User: What is the target, and where does the binder sit on it?

Reply: The target is an M48 family metallopeptidase from Moraxellaceae, possibly just one domain of it. The binder, a 113-residue nanobody, sits on a largely hydrophobic patch formed by the target's N-terminal segment, neighbouring strands, and a stretch of helix and loop. All structures and binding effects here are computed, and none of these nanobodies has been made or measured.

User: Here are the sequences, numbered sequentially along each chain rather than by an antibody scheme.

Target: MPSLLSQWQPKVGKKAAAIRLRQMSSRWGSCNTLSEKITLNTHLASYPLGCLAYVLVHELCHLYHANHSANFWKSVENAMPDYKYWHDLLK

Starting nanobody: QVQLQESGGGLVQAGGSLRLSCAASGNPDDLLFMGWYRQAPGKEREFVAAINLGGSTDYADSVKGRFTISRDNAKNTVYLQMNSLKPEDTAVYYCASIISGYWGQGTQVTVSS

In silico complex, binder last:
């Protein structure tokens, strides 16, 4: 599995069962918390690589927290302290 | 599916330069995120550089400032310009389709002191 996954999964502390690329019309990514499969939007290929990394971290953190609670964002910040910079580029 | 073919490896003196090429073919969605990895004998394969379709790049700390990844989207070709080569850069270099998980056969780079 290419190094993007191997860099960020240990920092989050969770592994996805599978990660794939798909075109998505309304989201940058998704996490099926039952199957633990993550989907990343192919449109991320038009954005800096930090954006791809951020979306991966975001979706991995859904394996801890289903909702975008304070604890969810704490998990994201713990794995990627500079996440807001990349998040803001995706607006 | 995806085929990746590396070329441009060889023997070079320390301080020298090489340019690696990776000819890619297959489903365009699998070529969006491309990269170079390397594996020295007895070591794990390690990340070197990545580039996306839009030209955004990332590098391992050990190669920043010396290596440059680029791509020619019309030719579906990814390049790695390696300058100021050191003996520790000696490895088999692999082209990869990142996320989608395809690998080339590798090309040997040997840097003599």
């Amino acid at each position: 599995m290419p190094s993007l996954l191997s860099q960020w999964q240990p920092k989050v502390g969770k592994k996805a069962a599978a990660i794939r690329l798909r075109q998505m019309s309304s989201r940058w990514g998704s996490c099926n918390t039952l199957s633990e499969k993550i989907t990343l939007n192919t449109h991320l290929a038009s954005y800096p690589l930090g954006c791809l990394a951020y979306v991966l971290v975001h979706e991995l953190c859904h394996l801890y927290h289903a909702n975008h609670s304070a604890n969810f964002w704490k998990s994201v910040e713990n794995a990627m302290p500079d996440y807001k910079y990349w998040h803001d580029l995706l607006k | 599916q995806v085929q990746l073919q590396e070329s441009g490896g060889g023997l070079v003196q320390a301080g020298g330069s090489l340019r690696l090429s990776c000819a890619a073919s297959g489903n365009p969605d699998d070529l969006l995120f491309m990269g170079w990895y390397r594996q020295a004998p007895g070591k794990e394969r390690e990340f070197v550089a990545a580039i996306n379709l839009g030209g955004s790049t990332d590098y391992a700390d050990s190669v920043k400032g010396r290596f440059t990844i680029s791509r020619d989207n019309a030719k579906n070709t990814v390049y790695l310009q390696m300058n100021s080569l050191k003996p520790e850069d000696t490895a088999v270099y692999y082209c990869a389709s990142i996320i989608s998980g395809y690998w080339g056969q590798g090309t040997q780079v040997t840097v003599s002191s």

How do they meet?

Reply: In CDR1, the binder's F33 lies against target L21, L44, A45, L49 and L52. In CDR2, N52, G54 and S56 hydrogen-bond to the target backbone between A45 and L49. In CDR3, I98 meets target P2 and I99 meets target L21. Each step mutates the current lead, the best design so far, and is compared with it.

User: What does L53Y in CDR2 do?

Reply: Predicted binding is stronger, and this becomes the current lead. Leucine and tyrosine both just graze target A45, so the contacts do not explain the gain.

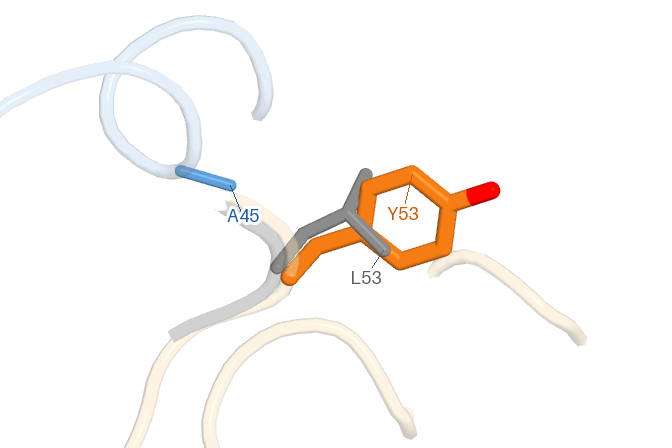
L53Y beside target A45, with the old side chain in gray, the new one in orange and target residues in blue. Each close-up shows one of several predicted models, with close polar atoms joined by dashes; some don't hold up in repeat predictions, and the text doesn't count them.

User: How about N52Y, next door?

Reply: It scores far below the current lead and is dropped. The binder's N52 rests on target A45 and hydrogen-bonds to the backbone of A45 and Y47. With tyrosine, the complex cannot be modelled reliably. A large ring probably does not fit where a short polar side chain reaches the backbone.

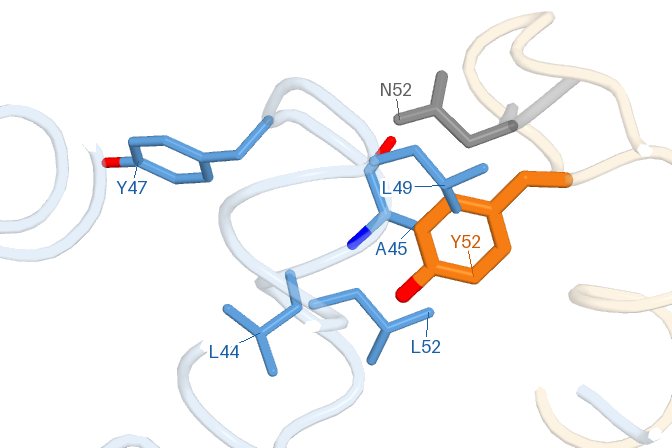
N52Y with target L44, A45, Y47, L49 and L52.

User: What happens with D29A/L32T in CDR1?

Reply: The pair is predicted to be strongly deleterious, so neither is kept. In the current lead, D29 touches target T42, and L32 covers T42 and A45. The variant has no dependable placement. Shortening both side chains may strip the cover from this helical patch, but their effects cannot be separated.

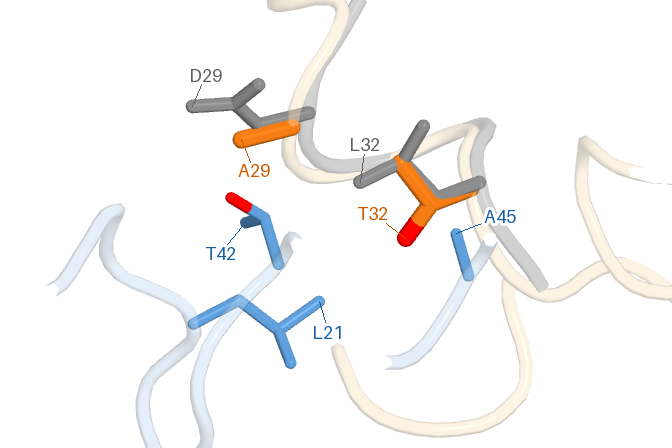
D29A/L32T with target L21, T42 and A45.

User: And F33L/Y53W?

Reply: This is expected to be a much weaker binder, and the current lead stays. The binder's F33 spans target L21, L44, A45, L49 and L52, while Y53 only brushes A45. How the variant would sit is uncertain. Leucine may be too small to replace that central ring, although the tryptophan could also be responsible.

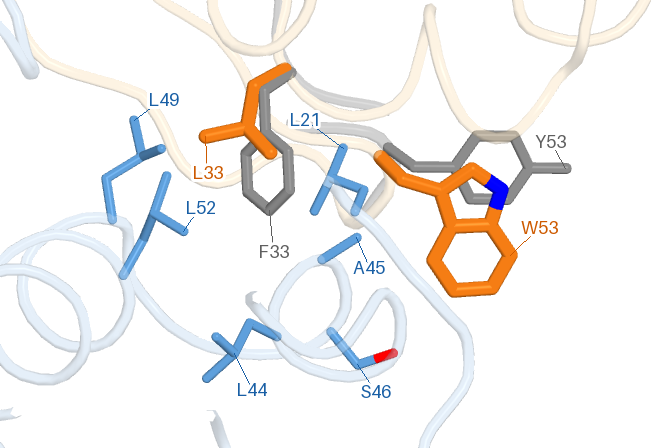
F33L/Y53W laid onto the earlier design's pose, with target L21, L44, A45, S46, L49 and L52.

User: What does D58G in CDR2 do?

Reply: It is predicted to be neutral and is not carried forward. The aspartate skims target L4 and L49, and glycine keeps a faint contact with L49 alone. The side chain seems to contribute little direct packing here.

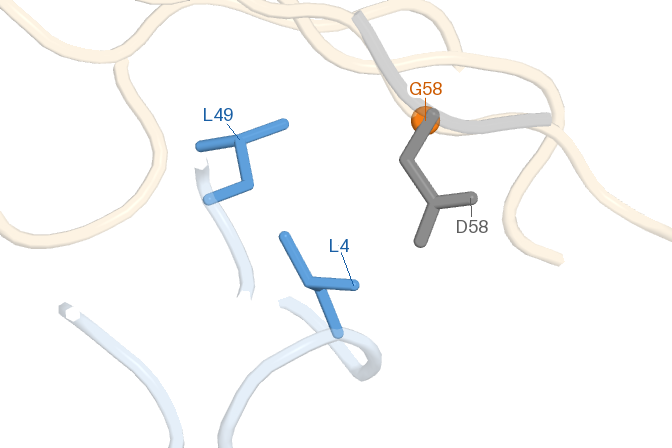
D58G with target L4 and L49.

User: What about D58F at the same position?

Reply: Predicted binding is far weaker, so aspartate stays. Its light contacts with target L4 and L49 give way to an unreliable model. Nearby leucines might seem to invite phenylalanine, but there may be no room for a ring.

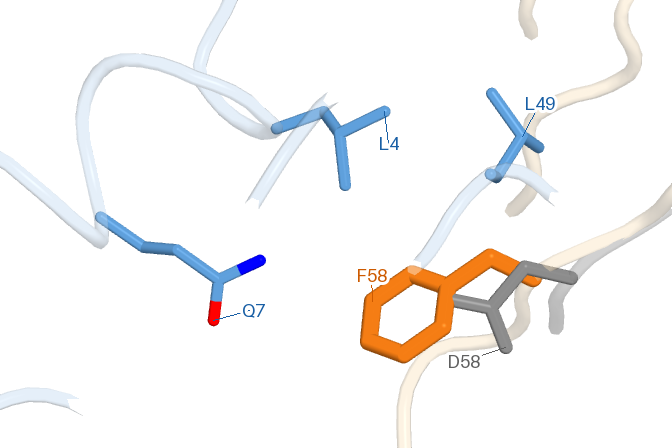
D58F with target L4, Q7 and L49.

User: How does I99L in CDR3 fare?

Reply: It scores far below the current lead and is discarded. The binder's I99 nestles against target L5, L21 and L52, whereas the leucine variant finds no convincing arrangement. The two residues have the same size and similar hydrophobicity, which points to shape. Isoleucine branches at the beta carbon, next to the backbone, and leucine branches one carbon further out.

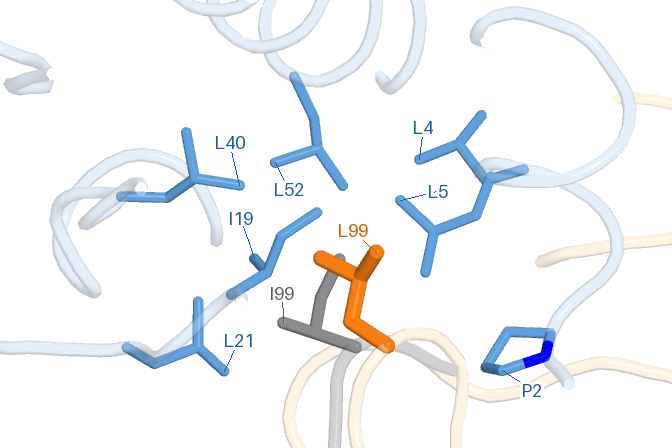
I99L with target P2, L4, L5, I19, L21, L40 and L52.

User: What is the effect of N52D?

Reply: The mutation is predicted to be strongly deleterious, and asparagine stays. The bonds from N52 to the backbone of target A45 and Y47 have no trustworthy counterpart in the variant. Aspartate is about the same size, but it cannot donate a hydrogen bond, and its negative charge would be poorly suited to facing backbone carbonyls.

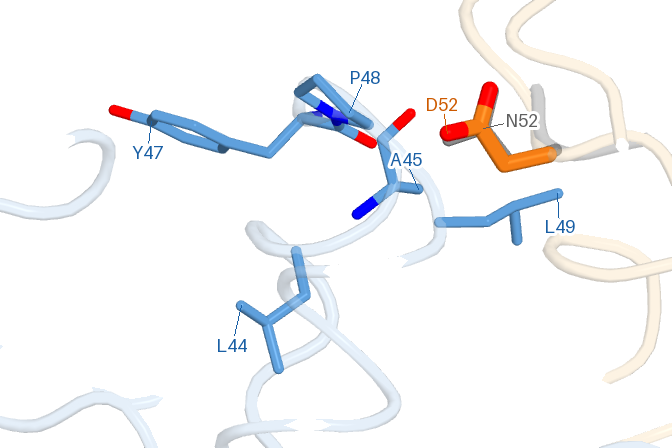
N52D laid onto the earlier design's pose, with target L44, A45, Y47, P48 and L49.

User: And N52S/I98Y, across CDR2 and CDR3?

Reply: The pair scores above the current lead and replaces it. The binder's S52 keeps the packing and backbone bond at target A45 but gives up the bond to Y47. Where I98 touches target P2, L4 and L5, Y98 lies against L4 and L52. The binder's I99 also trades target L5 for L4, and its framework Y37 loses a bond to the L4 backbone.

Serine is still a small hydrogen-bond donor, and the tyrosine ring plausibly bridges two parts of the hydrophobic patch. Neither mutation can take the credit alone.

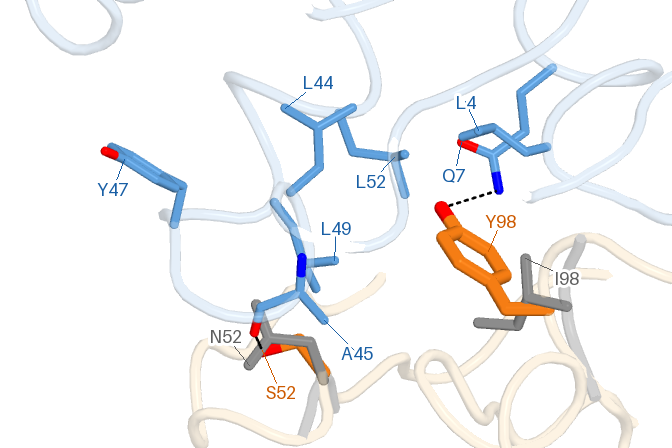
N52S/I98Y with target L4, Q7, L44, A45, Y47, L49 and L52.

User: What comes of S56R/Y98R?

Reply: Predicted binding is much weaker, and both are rejected. The binder's S56 touches target P48 and bonds to the L49 backbone, while Y98 covers L4 and L52. With the arginines, no binding mode is well supported. Long, charged side chains seem ill-matched to a close backbone contact and a leucine-rich surface, though either could cause the drop.

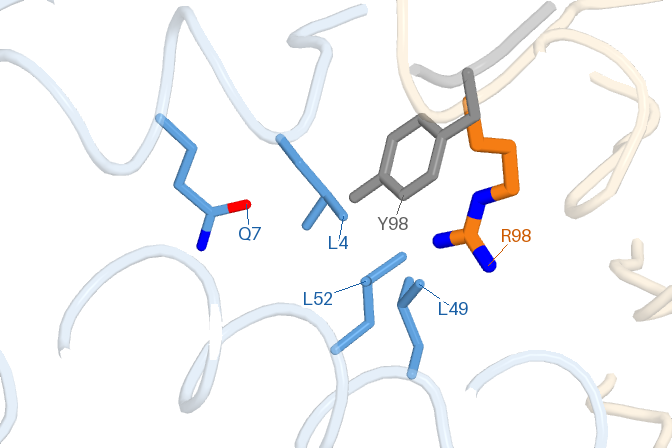
Y98R with target L4, Q7, L49 and L52.

User: How about I99V?

Reply: It is expected to be a stronger binder and becomes the current lead. Valine keeps isoleucine's contacts with target I19, L21 and L52 and lets go of L4. Given the leucine result, this position seems to prefer beta branching, and the smaller branched residue may fit more easily beside the binder's Y98.

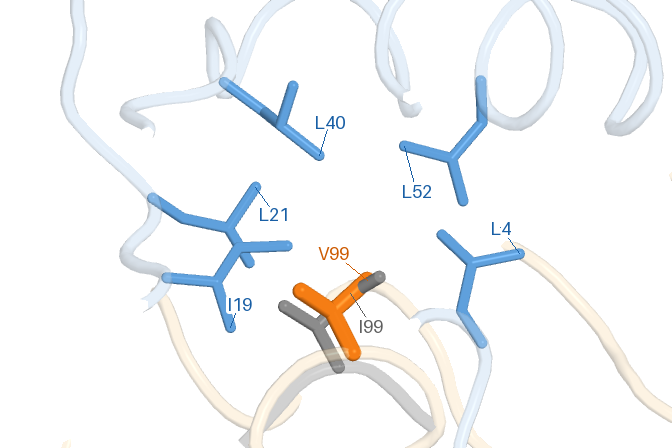
I99V with target L4, I19, L21, L40 and L52.

User: What does I51D in CDR2 do?

Reply: It scores far below the current lead, so isoleucine stays. The binder's I51 hardly reaches target L49, yet the aspartate variant cannot be placed with confidence. So slight a contact does not account for that. This position usually faces a nanobody's core, where a charge could unsettle CDR2.

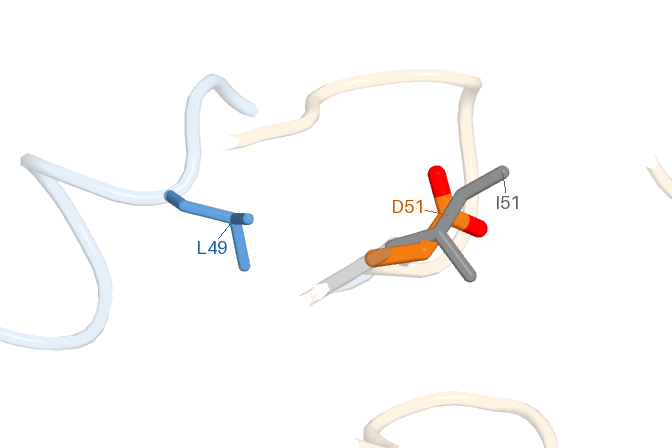
I51D laid onto the earlier design's pose, with target L49.

User: And D58S?

Reply: This one is predicted to be deleterious and is set aside. Serine grazes target L49 just as aspartate does. Elsewhere, the binder's S52 gains contact with L49, while V99 loses target L52. That shift may be the cost, but it is unclear why serine is unfavorable when glycine is neutral in an earlier lead.

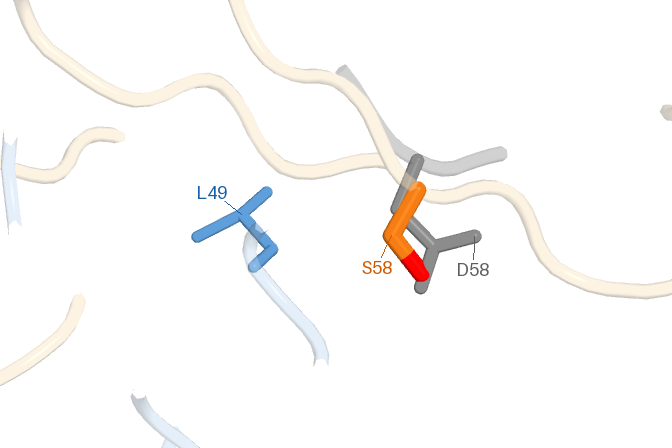
D58S with target L49.

User: What happens with V99A?

Reply: Predicted binding is far weaker, and valine is retained. Valine sits firmly on target I19, L21 and L52, whereas alanine only skims P2, I19 and L21. The binder's Y98 also loses target L52. A lone methyl group is probably too little to fill this space and support the neighbouring ring.

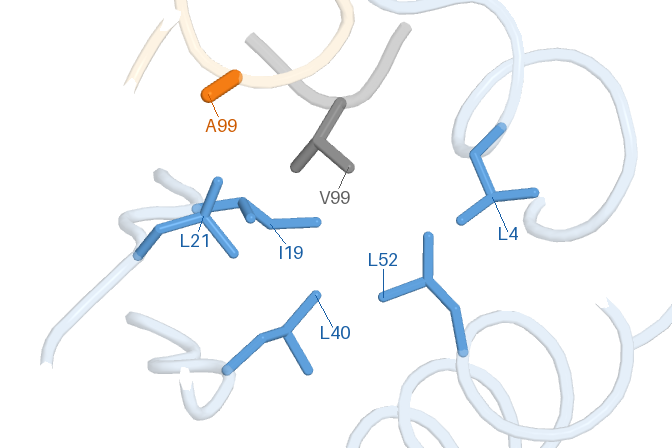
V99A with target L4, I19, L21, L40 and L52.

User: How does P28I/G101D, in CDR1 and CDR3, fare?

Reply: The pair is predicted to be beneficial and becomes the current lead. Neither proline nor isoleucine at binder position 28 has a persistent target contact. G101 merely brushes target S3, whereas D101 lies against M1 and P2 and hydrogen-bonds to the M1 backbone. A carboxylate suits the amino end of a chain, which may explain the gain, but replacing proline could also help through the shape of CDR1.

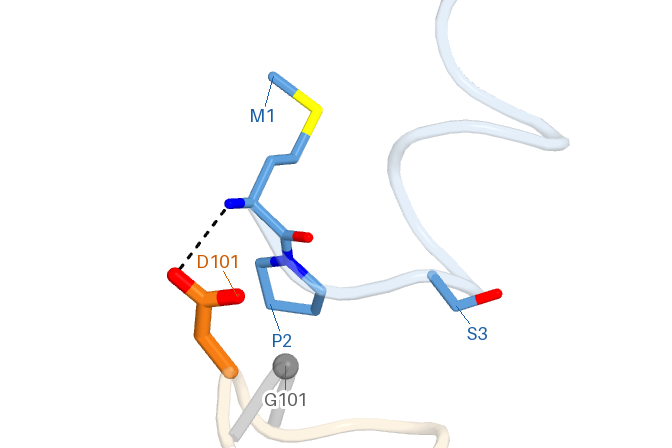
G101D with target M1, P2 and S3.

User: What about S100L in CDR3?

Reply: It scores above the current lead and takes its place. Serine scarcely meets target P2, while leucine settles onto I19 and L21. The binder's Y98 gains contact with target L49 and loses a hydrogen bond to Q7. Covering more of the strand's hydrophobic face probably outweighs that lost bond.

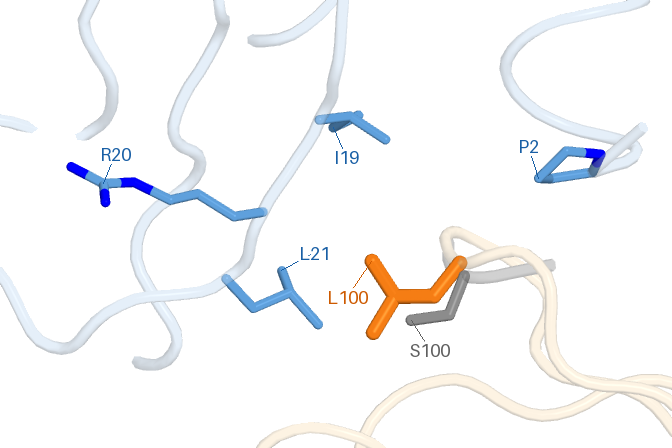
S100L with target P2, I19, R20 and L21.

User: Which design is best overall?

Reply: The one carrying P28I/N52S/L53Y/I98Y/I99V/S100L/G101D. Its predicted binding is far stronger than that of the starting nanobody, and its interface is modelled with confidence.

Final nanobody: QVQLQESGGGLVQAGGSLRLSCAASGNIDDLLFMGWYRQAPGKEREFVAAISYGGSTDYADSVKGRFTISRDNAKNTVYLQMNSLKPEDTAVYYCASYVLDYWGQGTQVTVSS

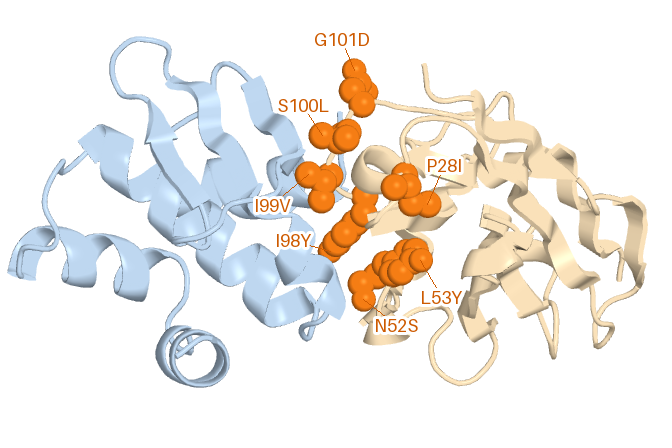
The whole final complex, with the target in pale blue, the binder in pale orange and side chains that differ from the start as orange spheres.

User: What does this target want from a binder?

Reply: The predictions favor well-fitted hydrophobic cover for target L4, I19, L21, L49 and L52. In the binder, that comes from aromatic rings at F33 and Y98, a compact beta-branched valine at 99, and leucine at 100. The binder's D29 and L32 extend the cover to the helix at target T42.

Along the target backbone from A45 to L49, the favored residues are small and able to hydrogen-bond, as the binder's S52, G54 and S56 are. Its D101 sits by the target's N-terminus, and tyrosine is preferred to leucine at 53 for no evident reason. The support for S52, Y98 and D101, and for keeping D29, L32, F33 and S56, comes from contacts and paired mutations, so their individual contributions are less certain.

In the binder, the predictions argue against tyrosine or aspartate at 52, aspartate at 51, phenylalanine or serine at 58, leucine or alanine at 99, and arginines together at 56 and 98. Hydrophobicity alone is not enough here, and the favored side chains also match the size and shape of the space they occupy.